The target was a putative haloacid dehalogenase-like hydrolase from Actinomycetes. Its binding site combined several helical stretches with the loops around them, among them a long loop rich in leucine and proline.

Target sequence: MDAVLFDMDGTLVDSERLWGIALAELAVRAGGTLSGAARLAMVGSSMSRSMRIFREDLGQPDRPEAPDVAWLTDRVGELFADGLVWRPGAMELLLAVRDAGIRTALVTSTGRRLVEVALKTLGAENFDVVVCGDEVTTPKPDPEPYRTAAALLGVPISRCVAIEDSPSGLASAVAAGAAVLAVPAELDLPPVDGVHLRSSLVGVDPAFLAGLIRR

Starting sequence of the 70-residue minibinder: MNLFGKLRELTPEEYEKAKEEIKEVLDEFPIKNEKGEVLFRVFVVLMKDDTVRALWIIKDGKVYLTEPRR

Structure prediction before any mutation:
Amino acid sequence: MDAVLFDMDGTLVDSERLWGIALAELAVRAGGTLSGAARLAMVGSSMSRSMRIFREDLGQPDRPEAPDVAWLTDRVGELFADGLVWRPGAMELLLAVRDAGIRTALVTSTGRRLVEVALKTLGAENFDVVVCGDEVTTPKPDPEPYRTAAALLGVPISRCVAIEDSPSGLASAVAAGAAVLAVPAELDLPPVDGVHLRSSLVGVDPAFLAGLIRR
Amino acid sequence: MNLFGKLRELTPEEYEKAKEEIKEVLDEFPIKNEKGEVLFRVFVVLMKDDTVRALWIIKDGKVYLTEPRR
């Protein structure tokens, strides 16, 4: 095993809850209420897709998008600074991988600005490479984000383990050719060949991850 | 804490009935391996009862659907 490629939202940190809070507040500011259906449709989606779902759900297709993205980014940044919490076992695993001398990357659909805030909790020194959602041409579910991370690390993607919580991220990592450990957060996953599944990162260690790589 | 309900495998008969209850497909994610082979698809669907569910169709033909969230 040459590297571990970590997803951020819902994988290392409990950030989807904070996004939900901010999105509900934005809906109130827009004079509406975000439906449960729209919130569910946003799970694992990019910012641009989520903002489209948001406006359509509120029946405000002509509402300027840029002010909402700016407000949401600022508000999520505040929530991250005040209340970003590690998922169970995530910090222990990240540190254990580092202590084993194994390369690490953060591979996220979240933009660099918010990732820099999250790195105050995650520890920027704990990642050799950080690939943010606004730094790739084709975001998750495309394989580009994970392939970019492996290339920047100088390692073959087939020697990497990706850790993901969402269908979009799983699609990206599987298509890239990484070994994949899934730790579902908001949506349960069925058994699928080529994807290893755990309910949490508790008790996951570098030896377990290395065992996921095929010879 | 899950936004969706519990995931359950459907029989072929249950799947045919569930398809009739879909009002709209809100999203679809094909998951492909590095060779481009589709391993599974996940659909986010709006049902006629106005619940939102996740529907999984696996390469081997198995189908899973989330139960409604209360």

All structures and changes in binding described here came from computation, not measurement.

In the starting model, the binder laid its strands across the site. Binder L7, A54, W56, I58 and Y64 covered the target loop from L187 to P191, while binder F29, I31 and V42 met the helical stretch from P167 to V174. Binder L3, F4 and V52 reached target L40 on another helix. Main-chain hydrogen bonds joined binder L3 to target E186 and binder K32 to target A175. Each mutant was made from, and compared with, the best design so far, called the current lead.

Predicted binding to the target was greatly improved under V42F. The valine, on the binder's third strand, had rested against target P167 alone. Phenylalanine kept that contact and also reached target L187, although binder L3 lost a hydrogen bond to target E186. The larger ring probably filled the space between a helix and a loop, burying nonpolar surface on both. This mutant became the current lead.

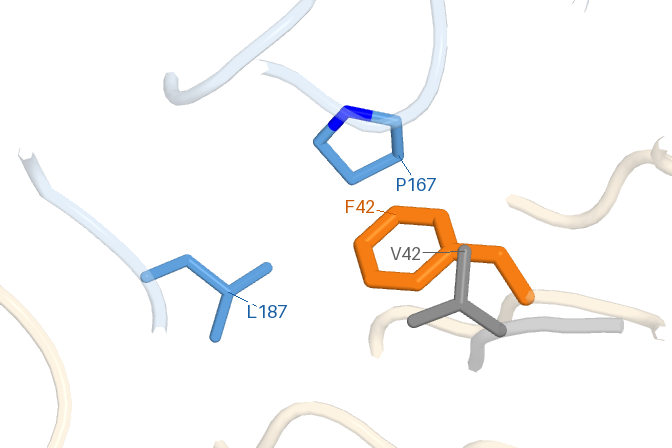
Binder swap V42F, with the old side chain in gray, the new one in orange, and target P167 and L187 in blue. The close-ups each come from a single predicted structure, whose polar contacts are dashed; a bond that most other predictions lack is treated as absent in the text.

Modeling suggested that, upon L7K, the binder lost affinity for the target. The leucine on the first strand had lain along target D188, L189 and P190. Lysine retained those neighbors and added a salt bridge to D188, along with hydrogen bonds to D188 and the backbone of L189, but binder N2 lost its own hydrogen bond to D188. The new polar contacts may not have repaid that loss and the cost of placing a charge beside nonpolar residues. Leucine was kept.

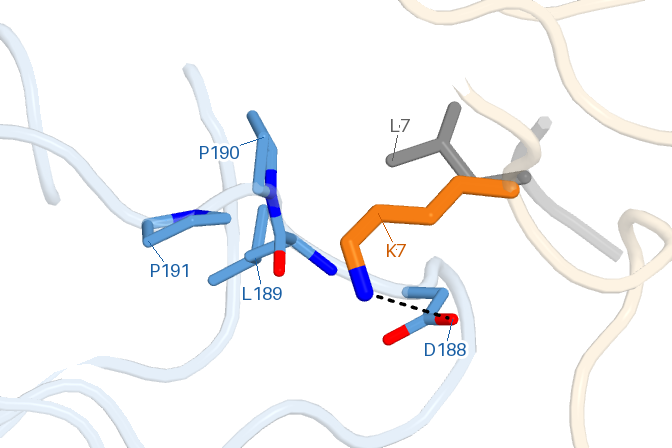
Binder swap L7K beside target D188, L189, P190 and P191.

N33Y appeared to impair predicted binding severely. The asparagine sat in a binder loop and only grazed target V174 and A175. With tyrosine there, the binder could not be placed reliably on the target, so no new contacts were available to explain the result. The ring may have been too bulky, or the loop may have needed a backbone shape that asparagine adopts more readily. The swap was discarded.

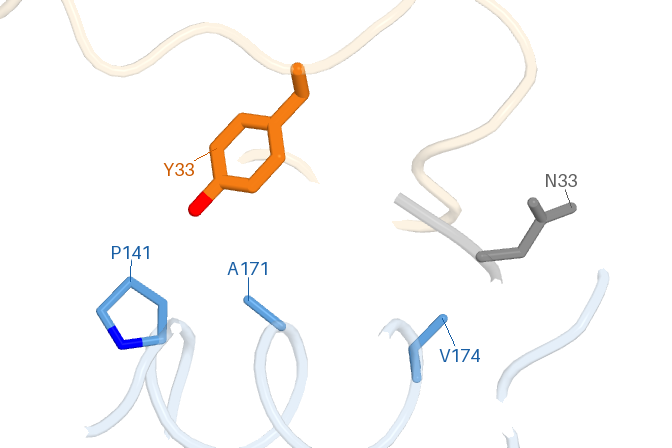
Binder swap N33Y, laid onto the current lead's pose, with target P141, A171 and V174.

In the V44K mutant, the binder's computed hold on the target was stronger. Valine at this third-strand position had made no lasting contact. Lysine reached across to target A41 and formed hydrogen bonds with the backbone of target L40, A41 and V43, while binder L26 also settled against A41. Where a helix gives way to a loop, backbone carbonyls are often left free, and a flexible side chain tipped with an amino group probably suited them well. V44K joined V42F in the current lead.

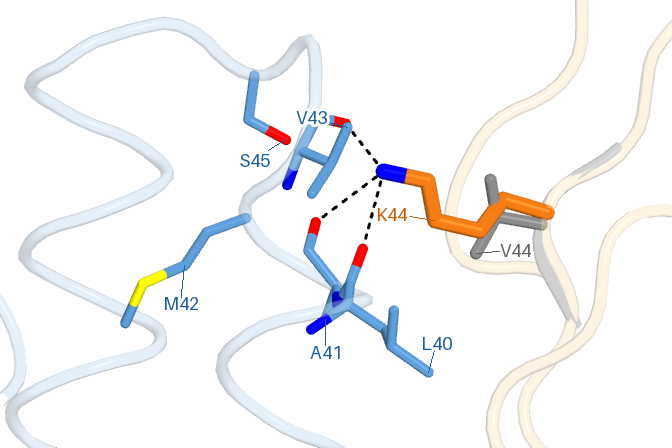
Binder swap V44K with target L40, A41, M42, V43 and S45.

Under D27E, modeled binding was essentially preserved. The aspartate on the second strand had formed a salt bridge with target R49, whereas the longer glutamate scarcely reached that residue. Binder L26 also lost its contact with target A41. Neither interaction seemed to contribute much, perhaps, in the case of the salt bridge, because water competes well for charged groups. The current lead retained aspartate.

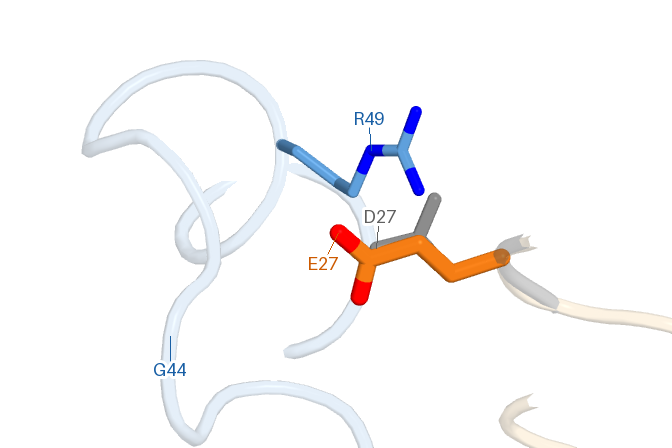
Binder swap D27E near target G44 and R49.

The calculations suggested that the binder retained its affinity upon E34M. Glutamate in this binder loop had leaned on target G177, and methionine touched both A176 and G177. These small residues offer little surface to bury, which may be why the wider contact brought no clear benefit. The swap was not carried forward.

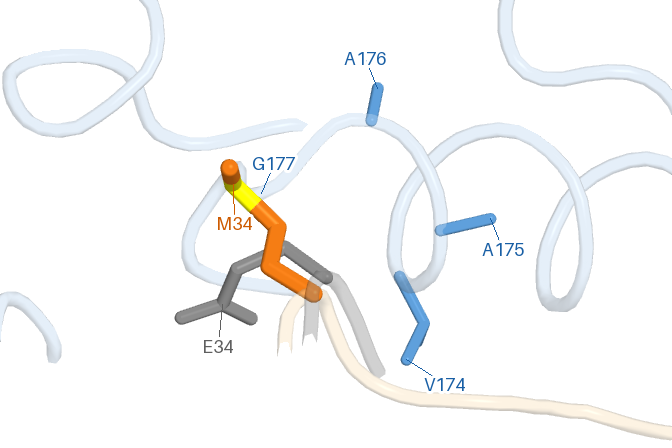
Binder swap E34M with target V174, A175, A176 and G177.

K44I appeared in the model to weaken binding. Isoleucine made no persistent contact with the target, giving up both the lysine's packing against target A41 and its hydrogen bonds to the nearby backbone. A new contact between binder M1 and target R17 evidently did not compensate. Like the original valine, isoleucine was probably too short to span the gap, and its side chain could donate no hydrogen bond. Lysine stayed.

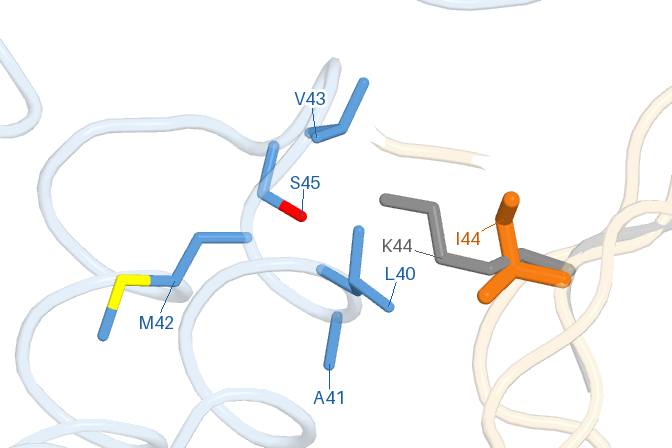
Binder swap K44I with target L40, A41, M42, V43 and S45.

In the T66G mutant, the binder's grip was predicted to be weaker. The threonine on the fifth strand had only brushed target L187, and glycine had no stable contact at all. Binder A54 also came away from L187, although binder L7 gained a backbone hydrogen bond to target D188. Threonine favors strands while glycine tends to loosen them, so the effect may have been indirect, through poorer support for the binding face. Threonine was retained.

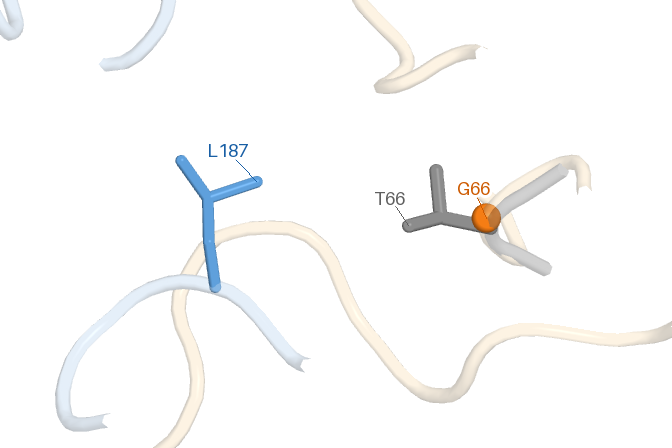
Binder swap T66G near target L187.

Computed binding was impaired under F42I. Isoleucine still met target P167 but, like the starting valine, fell short of L187. Elsewhere, binder K44 lost its hydrogen bond to target L40, and binder L26 and F40 parted from target A41 and L170, respectively. New contacts from binder N2 to target A185 and from binder F40 to target L189 did not make up the difference. Taken with V42F, this suggested that position 42 needed reach as well as nonpolar character. The current lead kept its phenylalanine.

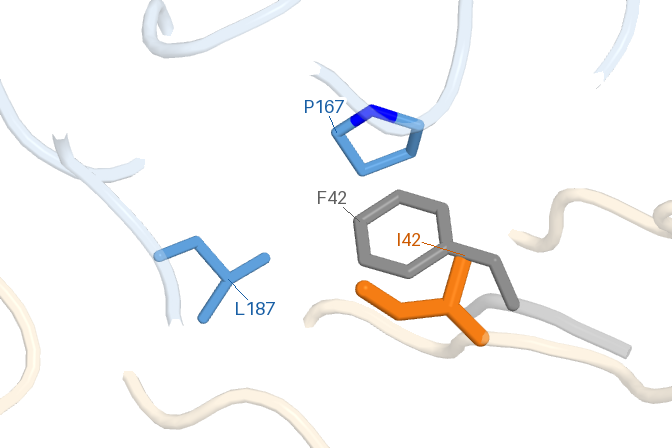
Binder swap F42I with target P167 and L187.

Modeling indicated that the binder lost affinity upon K44Y. Tyrosine lay against target A41 and V43 and kept a hydrogen bond to the backbone of V43, but the bonds to target L40 and A41 disappeared. Binder I58 also lost touch with target V192. Length alone therefore seemed insufficient here: a hydroxyl on a rigid ring probably could not serve the cluster of carbonyls as well as lysine's charged amino group. The mutant was set aside.

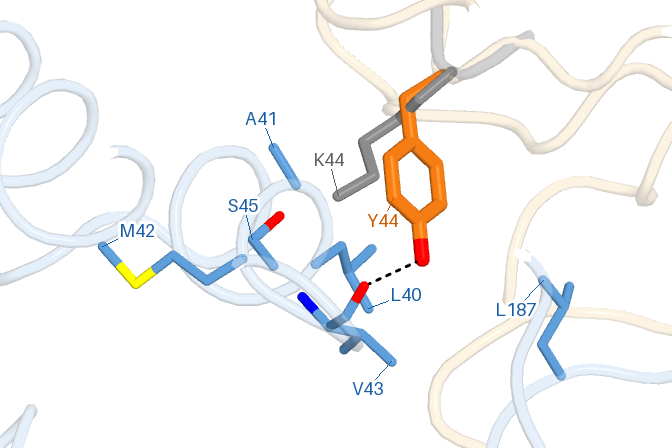
Binder swap K44Y with target L40, A41, M42, V43, S45 and L187.

A54E appeared to reduce the predicted affinity. The alanine on the fourth strand had fitted against target L187, whereas glutamate found no steady partner and the binder shifted on the target. Binder N2, L3 and F4 picked up contacts with target P184, V43 and D165, respectively, while the links from binder N2 to target D188 and from binder L3 to target E186 were broken. Most likely, a larger, charged side chain could not be accommodated against the leucine. Alanine remained.

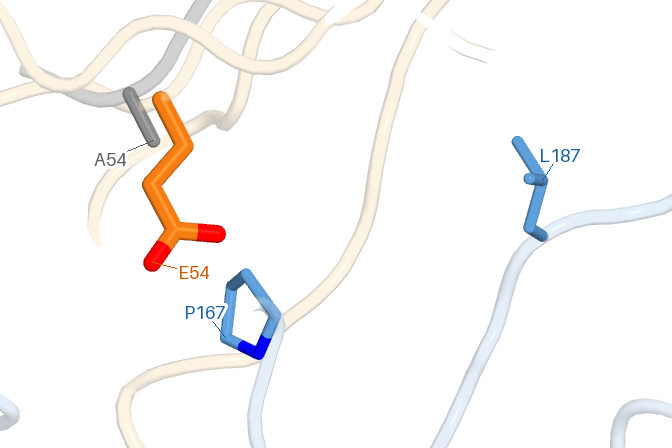
Binder swap A54E with target P167 and L187.

In the F40A mutant, the binder's modeled hold was stronger. This third-strand phenylalanine had touched target L170, V192 and V195, and alanine kept only V192. However, binder L39 now met V192 as binder I58 left it, and binder L7 gained a backbone hydrogen bond to target D188. The contacts did not fully explain the gain, but removing the ring may have let the binder settle more comfortably against the target loop. F40A was carried into the current lead.

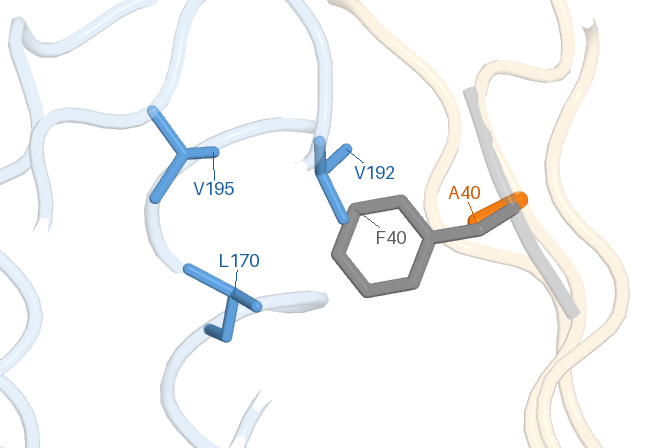
Binder swap F40A with target L170, V192 and V195.

Binding under K32V was predicted to be about the same. Lysine and valine at this second-strand position made the same main-chain hydrogen bond to target A175. Because that bond used no side-chain atoms, the loss of length and charge apparently mattered little. The current lead was left unchanged.

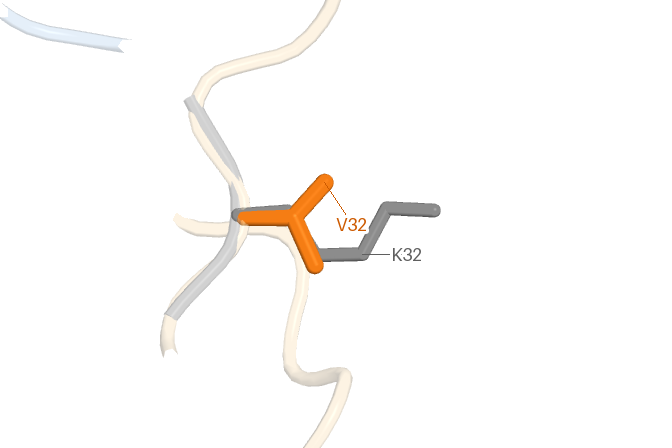
Close-up of the binder swap K32V.

Upon K32M, modeling suggested that the binder kept its affinity. Methionine also preserved the main-chain bond to target A175, and neighboring binder I31 gained a contact with target L170 without evident benefit. The similar results for lysine, valine and methionine implied that position 32 contributed mainly through its backbone. Lysine was kept.

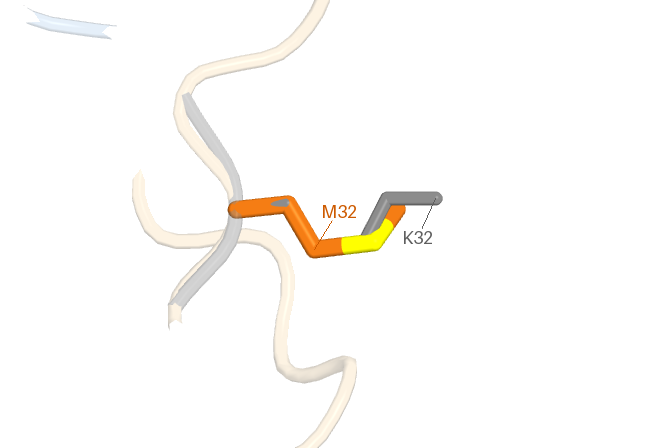
Close-up of the binder swap K32M.

E34T appeared to have little effect on computed binding. In place of the glutamate's contact with target G177, threonine only skimmed target R147 and the stretch from V174 to G177. Binder D27 gained a salt bridge to target R49, and binder I31 reached target L170. Together with E34M, this suggested a tolerant loop position on which the interface depended little. The swap was not adopted.

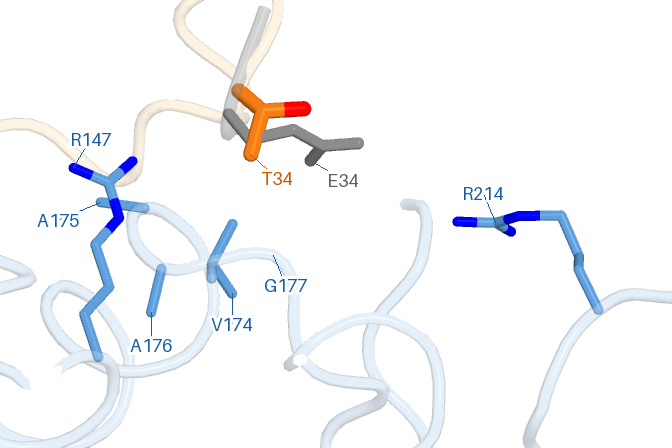
Binder swap E34T with target R147, V174, A175, A176, G177 and R214.

The best design overall was F40A+V42F+V44K. It was predicted to bind far better than the starting design, and its interface was modeled with confidence.

Final sequence: MNLFGKLRELTPEEYEKAKEEIKEVLDEFPIKNEKGEVLARFFKVLMKDDTVRALWIIKDGKVYLTEPRR

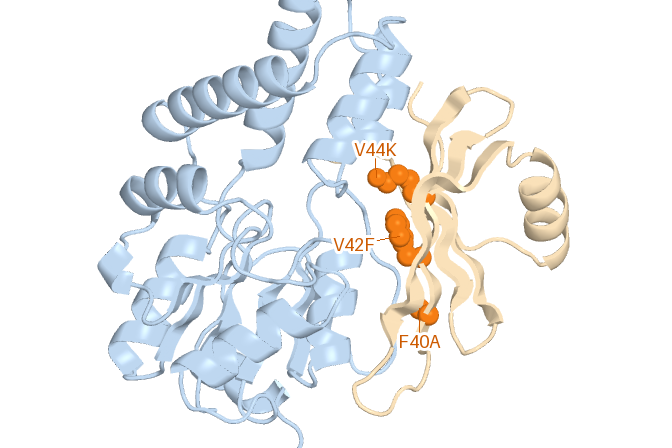
The whole final complex, with the target in pale blue, the binder in pale orange, and the side chains of F40A+V42F+V44K as orange spheres.

For this target, the predictions favored a binder whose third strand matched each side chain to the surface opposite. Position 42 did best with a large aromatic ring spanning target P167 and L187, and position 44 with a long, flexible, positively charged donor for the backbone of target L40, A41 and V43. Position 40 did better with a small residue beside target V192. Around these, binder L7, W56, I58 and Y64 covered the target's leucine- and proline-rich loop, F29 and I31 covered the adjoining helix, and L3, F4 and K32 supplied main-chain hydrogen bonds, although of these only L7 and K32 were varied.

The predictions disfavored lysine at binder position 7 and glutamate at 54, where nonpolar side chains met the target loop, as well as short branched residues at 42 or 44 and tyrosine at 44. They also disfavored glycine at 66 and, most sharply, tyrosine at 33, even though the original residues hardly touched the target. Binder positions 27, 32 and 34 tolerated the swaps tried, and added contacts alone were no assurance of stronger predicted binding.